The target was a protein of the HPr family from Eubacteriales, a group of small phosphate carriers in the bacterial phosphotransferase system. Its site spanned two helical stretches and the edge of a neighbouring sheet, and the binder was an antibody Fv.

Target sequence: MISINVKVMNQLGIHARTAAKLVRTAAAFKSSINAVKDGKLYDLKNVRGAITLNGKFGDELTIQFDGIDEAEASESINQLFLGGLGES

Starting Fv: VH: QVQLVQSGAEVKKPGASVKVSCKASGYTITSFYMHWVRQAPGQGLEWMGNILLIIGFTNYAEKFKNRVTMTRDTSISTAYMELSRLRSDDTAVYYCARHLFLRGNYYWGQGTLVTVSS VL: DIVMTQSPLSLPVTPGEPASISCRSSQNLVDSYGNNYLEWYLQKPGQSPQLLIYKSSNRASGVPDRFSGSGSGTDFTLKISRVEAEDVGVYYCFQTYQIPFTFGQGTKVEIK

Backbone model:
């Protein structure tokens, strides 16, 4: 299992469009991928989970990766967050 | 097992554009970021940007944001970097790189020399 | 942008002797899980860069034991316990903590 910290760096945060991008990215991997926010787990392979996470500009999140490709998944998700989920 | 093979050297005039290709082989290539790094003669390495191959999202260093376009064609496992409005100080070797931070798995292309001269 | 500052920029060495290269980042590169987003590369003459160290202290596959990395946060060190002739080239530190990703200026290691 790998855990990383990410920050929501885009002004609009995680909303329908950016949530869809996050889910498409996460779905490329076999590992389970969960965000931890305020003690709750959110499945990032599920659009409902990604939206319900309600990640806002400036939020810091823990992302947990568990599976055979967890290193690859963690790198891709980390860099997607570093790039503001493809949004300014 | 992963190999990155880049297109050949190019000579360009100022104001032109160049498009460098980087063909990847190996499995699961579409799940990774491809990075582009350049090195001017006698100078250090400079990160230009990257592209997430599965969905095509890009991050560009601000210096290049208005002149660079990074794309990919997943059907032939190839990434592209296009730099427009070339200047003489764009003369450099351009590298593609695949990079896996937490596992230490790294692959670099052989480099593509782009020479910009009048 | 995170500025990576290497010292020294030129390092003449005698084979068999130790060598040490410093890298300082203008910002913290470690997260709360202890991940240091710092790498070391060697670029030998005429070659593409090759990874030596990832996560500040882990040797990449195939890298000899004489290379070691240390440090956390903002101050990082690459050590070569016994320099060999094949170790000549330019050494770079590189951060992947924040976009844009940035390299140090490079340290040229050569046999004196």
């Amino acid at each position: 299992m790998i855990s990383i910290n990410v920050k929501v760096m885009n002004q609009l945060g995680i909303h329908a469009r950016t949530a869809a991008k996050l889910v498409r990215t996460a779905a490329a991997f076999k590992s389970s991928i969960n965000a931890v926010k305020d003690g709750k787990l959110y499945d990032l392979k599920n659009v409902r989970g990604a939206i319900t996470l309600n990640g806002k500009f400036g939020d810091e999140l823990t992302i947990q990766f568990d599976g055979i490709d967890e290193a690859e998944a963690s790198e891709s998700i980390n860099q997607l967050f570093l790039g503001g989920l493809g949004e300014s | 097992q992963v190999q990155l093979v880049q297109s050949g050297a190019e000579v360009k005039k100022p104001g032109a554009s160049v498009k460098v290709s980087c063909k990847a082989s190996g499995y699961t290539i579409t799940s990774f970021y491809m990075h582009w790094v350049r090195q001017a003669p006698g100078q250090g390495l400079e990160w230009m940007g990257n592209i997430l191959l599965i969905i095509g999202f890009t991050n560009y260093a601000e210096k290049f944001k208005n002149r660079v376009t990074m794309t990919r064609d997943t059907s032939i496992s190839t990434a592209y970097m296009e730099l427009s409005r070339l200047r003489s100080d764009d003369t450099a070797v351009y590298y593609c790189a695949r990079h896996l931070f937490l596992r230490g798995n790294y692959y670099w292309g052989q480099g593509t020399l782009v020479t910009v001269s009048s | 942008d995170i500025v990576m500052t290497q010292s020294p920029l030129s390092l003449p060495v005698t084979p068999g002797e130790p060598a040490s290269i410093s890298c300082r980042s203008s910002q913290n590169l470690v997260d709360s899980y202890g991940n240091n987003y710092l790498e070391w590369y060697l670029q030998k003459p005429g070659q593409s860069p090759q990874l030596l160290i990832y996560k500040s202290s882990n040797r990449a596959s195939g890298v000899p034991d004489r290379f070691s990395g240390s440090g956390s946060g903002t101050d990082f060190t690459l050590k070569i316990s016994r320099v060999e002739a094949e170790d000549v080239g330019v050494y770079y530190c590189f951060q992947t903590y924040q976009i844009p990703f940035t390299f140090g200026q490079g340290t040229k290691v050569e046999i004196k």

Every structure and binding effect described here was computed rather than measured. Numbering runs sequentially along each chain, not by an antibody scheme. Antibody residues are labelled heavy-chain or light-chain, and unlabelled residues belong to the target. At the start, the heavy chain lay over the helices, around T25, E75 and Q79, while the light chain reached L82 and the strand bearing N5.

The first design combined heavy-chain S31D with light-chain F101G. The serine, in CDR-H1, had touched F29 and hydrogen-bonded through its backbone to S76, while the phenylalanine, in CDR-L3, had rested against Q79 and L82. Predicted affinity fell sharply, and no reliable binding pose emerged. A charge beside an aromatic ring and the loss of a large nonpolar side chain could each have been responsible.

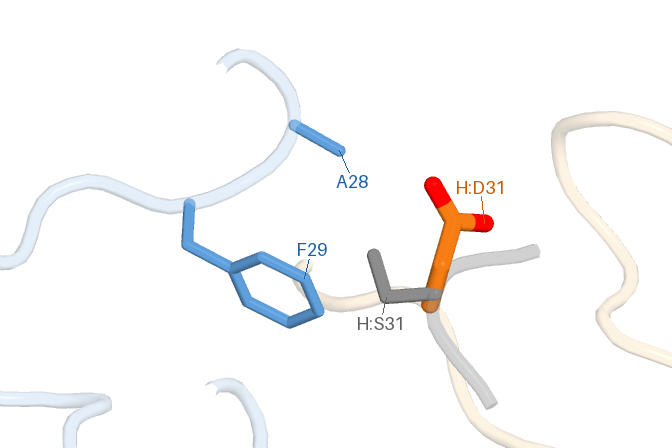
Heavy-chain S31D near A28 and F29, with the old side chain in gray, the new one in orange and target residues in blue. Throughout, dashed lines are the polar contacts of just the one model drawn; a bond that most other predictions lack is treated as absent in the text.

Heavy-chain F57T replaced a CDR-H2 ring that had lain against K21 and L80. Computed binding went up greatly, and this design became the running best. The threonine only grazed L80 and G86, but hydrogen bonds appeared from heavy-chain H35 to Q79 and from heavy-chain R103 to the I68 backbone. The smaller side chain probably let the rest of the antibody settle more closely.

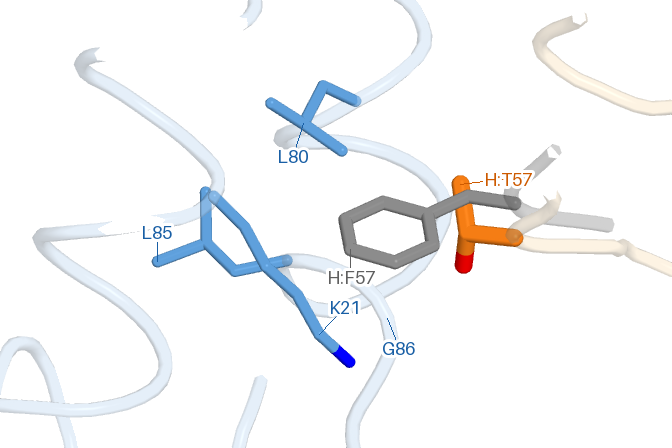
Heavy-chain F57T with K21, L80, L85 and G86.

Light-chain D31L changed a CDR-L1 aspartate that had brushed I4 and N5. The modelled interface deteriorated badly. The leucine reached K7 in a shifted pose, and despite some new contacts, the hydrogen bonds from heavy-chain Y33 to the L80 backbone and from heavy-chain N50 to Q79 were lost. A greasy side chain seemed ill suited to this polar edge of the sheet.

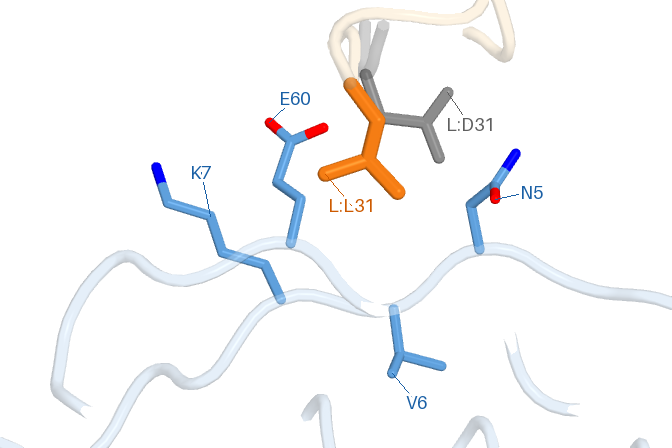
Light-chain D31L near N5, K7 and E60, with the old binder laid onto the new pose.

In light-chain F101R, arginine took the place of the ring against Q79 and L82. Predicted affinity fell. The arginine formed a salt bridge with E75, but the original packing disappeared, as did heavy-chain contacts with A71 and E72. The ion pair apparently could not repay the loss of nonpolar cover over L82.

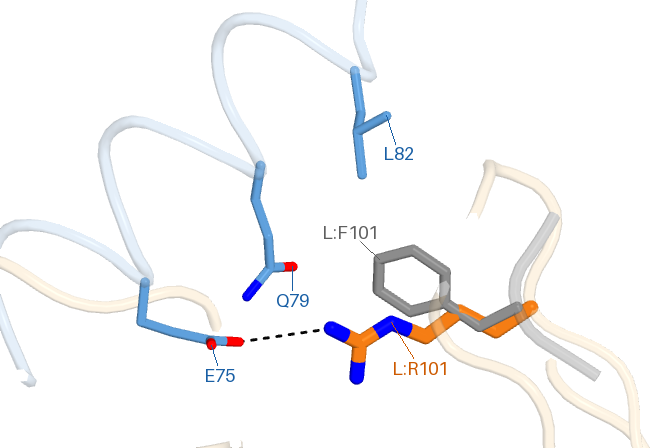
Light-chain F101R with E75, Q79 and L82.

Heavy-chain Y33G removed a CDR-H1 tyrosine that had pressed against S76 and Q79 and hydrogen-bonded to the L80 backbone. Computed binding went down. Glycine scarcely reached Q79, heavy-chain L52 traded T25 for Q79 and L80, and heavy-chain H99 lost its hydrogen bond to E75. The neighbouring leucine seemed a poor substitute for the missing ring.

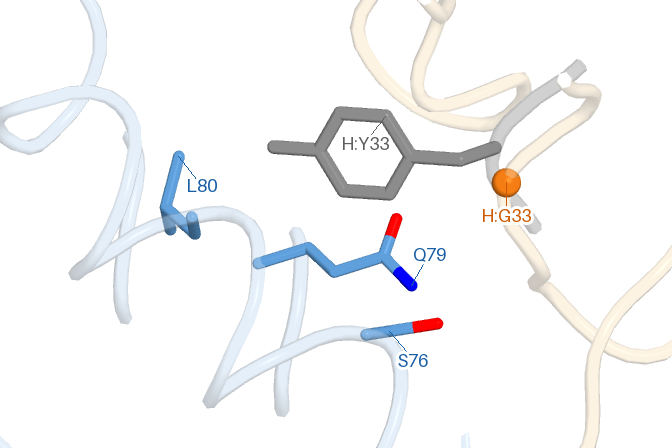
Heavy-chain Y33G with S76, Q79 and L80.

The next design joined heavy-chain N50D with light-chain I99Y. The CDR-H2 asparagine had hydrogen-bonded to Q79, and the CDR-L3 isoleucine had touched L82. Predicted affinity stayed about level, so neither swap was kept. The aspartate lost the hydrogen bond, while the tyrosine covered both L82 and G83. A loss and a gain may have cancelled, or both may have mattered little.

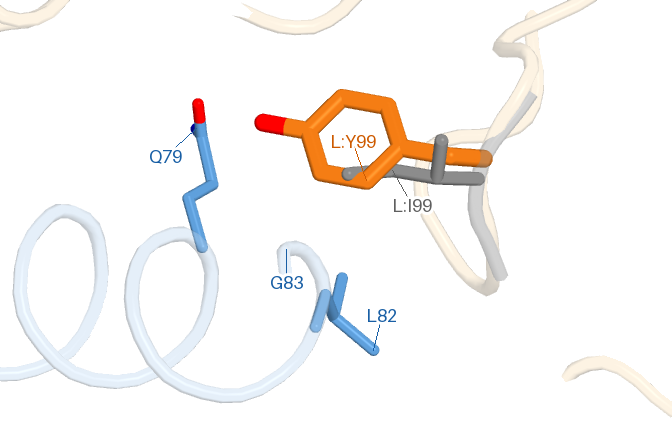
Light-chain I99Y with Q79, L82 and G83.

Heavy-chain L52Y put an aromatic ring where a CDR-H2 leucine had leaned on T25. There was a large drop in computed binding. The tyrosine touched both T25 and S76, yet heavy-chain contacts with A71, E72 and E75 were lost. Its bulk probably propped the antibody away from that helix.

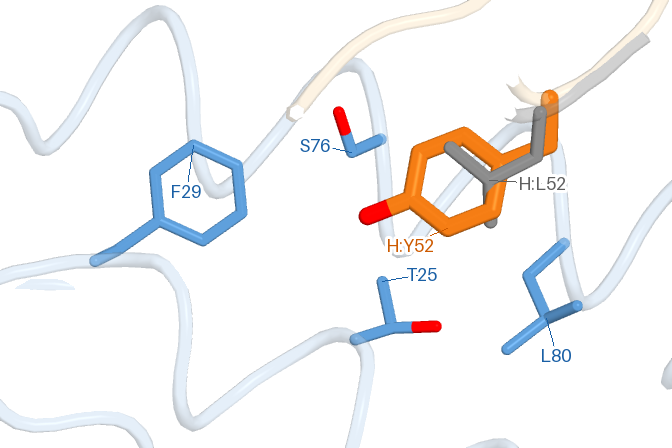
Heavy-chain L52Y with T25, F29, S76 and L80.

Light-chain D31T/Y33K altered two CDR-L1 residues. The aspartate had lightly touched I4 and N5, whereas the tyrosine had spread across S3, I4, N5 and T62, hydrogen-bonding to T62. The modelled interface deteriorated. Threonine made no lasting contact, and lysine retained only N5. A flexible chain likely covered the sheet less well than a flat ring, although the aspartate's loss may also have counted.

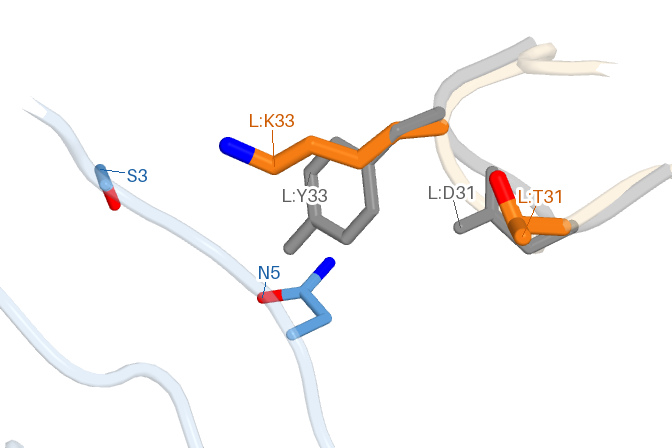
Light-chain D31T/Y33K near S3 and N5, with the old binder laid onto the new pose.

Light-chain Y37N shortened a CDR-L1 residue that had only skimmed I4 and N78. Predicted affinity fell. The asparagine had no stable target contact, and heavy-chain hydrogen bonds to E75, Q79 and the L80 backbone gave way to other contacts around Q79 and L82. The tyrosine may have supported the neighbouring loops, since its own slight contacts hardly explained the result.

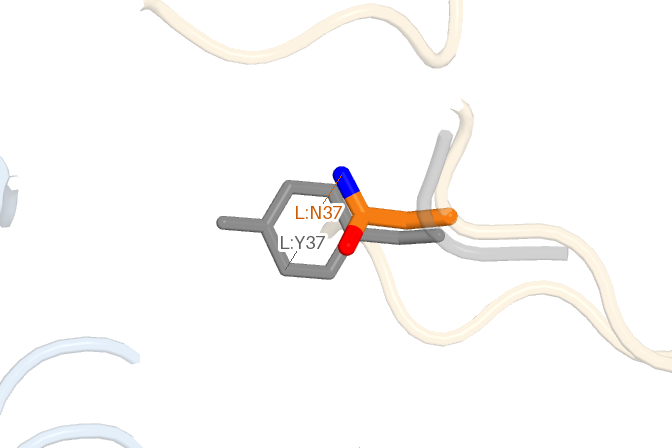
Light-chain Y37N, with the old binder laid onto the new pose and no target residue near enough to be drawn.

Light-chain S32N replaced a CDR-L1 serine whose backbone and side chain had both hydrogen-bonded to N5. Computed binding was essentially unchanged, and the swap was not carried forward. The asparagine merely brushed N5, suggesting that those bonds contributed little, perhaps because water could replace them.

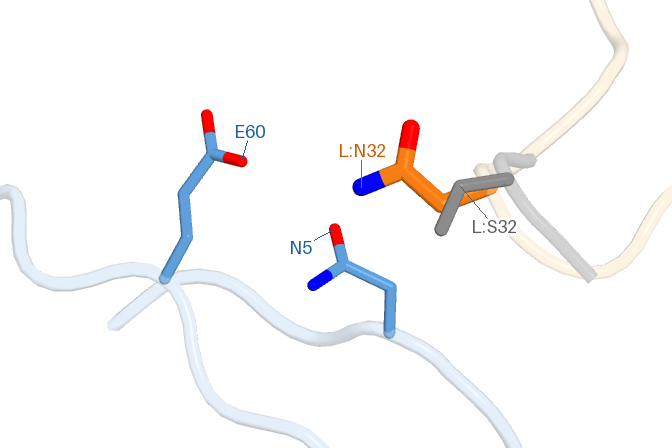
Light-chain S32N with N5 and E60.

Heavy-chain L52V put a shorter, branched side chain in place of the leucine against T25. Predicted affinity fell steeply. Valine lost T25 and made only glancing contact with S76 and Q79, while heavy-chain S31 let go of F29 and S76. Together with the tyrosine result, this suggested a space between the helices that leucine fitted closely.

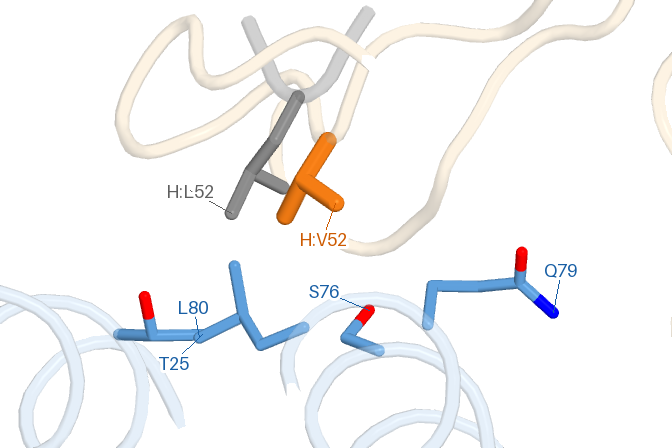
Heavy-chain L52V with T25, S76, Q79 and L80.

Heavy-chain R103Q neutralized a CDR-H3 arginine that, in the running best, formed a salt bridge with E72 and a hydrogen bond to the I68 backbone. Computed binding went down. Glutamine lay against A71 and kept neither bond. A positive charge probably suited this acidic end of the helix.

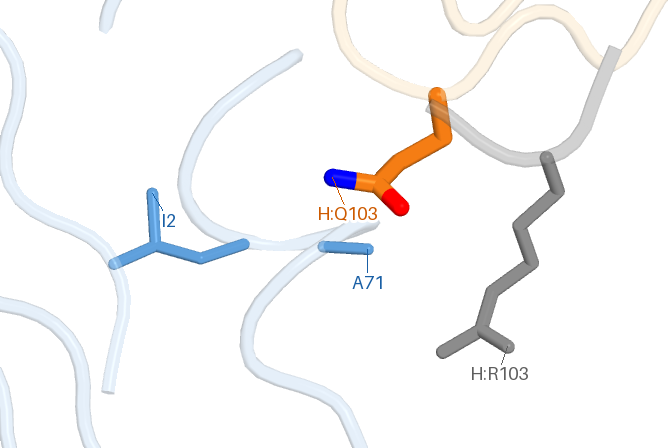
Heavy-chain R103Q near I2 and A71, with the old binder laid onto the new pose.

Heavy-chain R103L was then paired with light-chain D31S, replacing the arginine at E72 and I68 and the aspartate beside I4 and N5. The modelled interface deteriorated. Leucine settled against A71, serine made no persistent contact, and light-chain Y33 lost its hydrogen bond to T62. The resemblance to the glutamine design pointed to the missing charge, but the two swaps could not be separated.

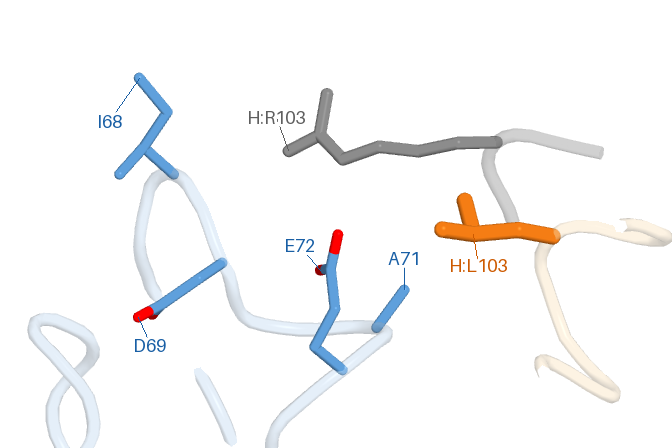
Heavy-chain R103L with I68, D69, A71 and E72.

Heavy-chain F32P/N59Y changed a CDR-H1 phenylalanine that had rested on E72 and a CDR-H2 asparagine that had grazed Q79 and G83. Computed binding went down by a wide margin. Proline only just reached E72 and S76, the tyrosine lay against G83, and heavy-chain S31 and L52 lost their holds on S76 and T25, respectively. Proline may have distorted its loop, though the added tyrosine could also have displaced the antibody.

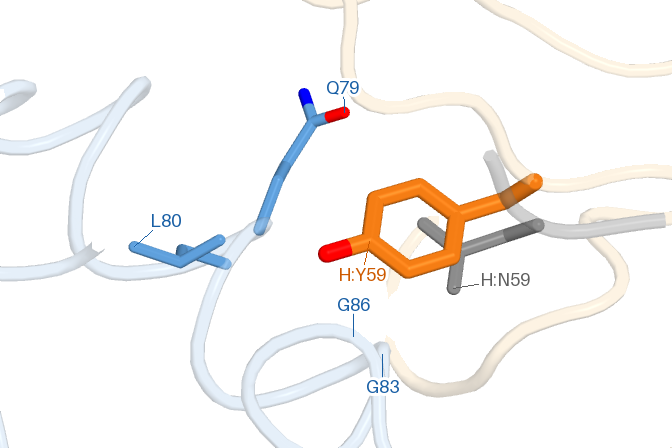
Heavy-chain N59Y with Q79, L80, G83 and G86.

Heavy-chain F32L exchanged the same ring at E72 for an aliphatic side chain. Predicted affinity rose, making this design the running best. Leucine kept E72 and added F29, probably fitting the nonpolar surface between them better. Heavy-chain R103 lost its packing against E72 and its bond to I68, so those particular contacts seemed dispensable.

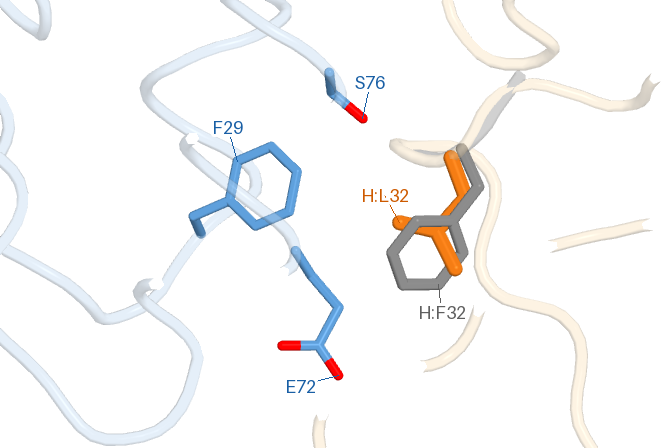
Heavy-chain F32L with F29, E72 and S76.

Heavy-chain Y33F/I54L altered the tyrosine that had touched S76 and Q79 and bonded to the L80 backbone, along with a CDR-H2 isoleucine that had skimmed R24, T25 and A28. The modelled interface improved, and both swaps were kept. Phenylalanine gave up the hydrogen bond but lay against S76, Q79 and L80, while leucine made firmer contact with R24. Closer nonpolar packing at either position could have explained the gain.

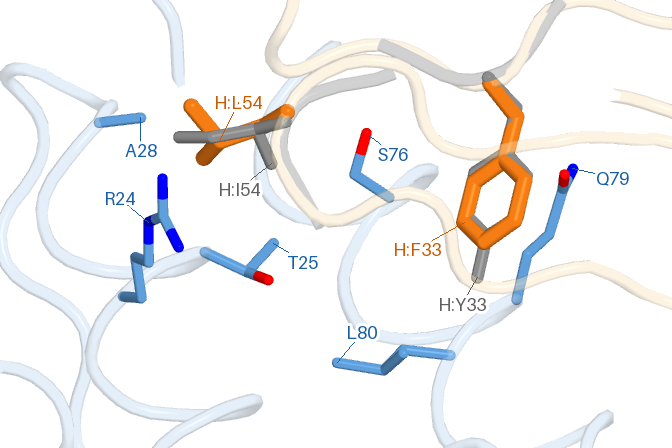
Heavy-chain Y33F/I54L with R24, T25, A28, S76, Q79 and L80.

This design was the best overall, carrying heavy-chain F32L/Y33F/I54L/F57T on an unchanged light chain. Its predicted affinity was far above that of the starting Fv, and its interface was modelled with confidence.

Final Fv: VH: QVQLVQSGAEVKKPGASVKVSCKASGYTITSLFMHWVRQAPGQGLEWMGNILLLIGTTNYAEKFKNRVTMTRDTSISTAYMELSRLRSDDTAVYYCARHLFLRGNYYWGQGTLVTVSS VL: DIVMTQSPLSLPVTPGEPASISCRSSQNLVDSYGNNYLEWYLQKPGQSPQLLIYKSSNRASGVPDRFSGSGSGTDFTLKISRVEAEDVGVYYCFQTYQIPFTFGQGTKVEIK

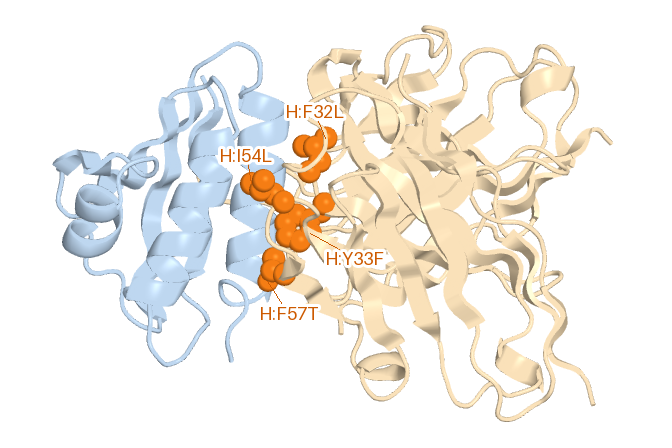
The final complex, with the target in pale blue, the binder in pale orange and the side chains that differ from the start as orange spheres.

Against this target, the predictions favored nonpolar side chains of well-matched size over the helices. In the heavy chain, that meant leucine at 32 against F29 and E72, an aromatic ring at 33 over S76, Q79 and L80, leucine at 52 against T25, and a small residue such as threonine at 57. Leucine at 54, beside R24, was favored only as part of a pair. Heavy-chain R103 was preferred to neutral replacements, although its contacts varied.

In the light chain, the predictions favored keeping F101 over Q79 and L82, Y37 at the margin of the site, and D31 and Y33 along the strand bearing N5. They argued against a larger or smaller residue at heavy-chain 52, against stripping the ring from heavy-chain 33, and against leucine at light-chain 31. They also disfavored trading the packing over L82 for a salt bridge, whereas several individual hydrogen bonds could be given up at little apparent cost.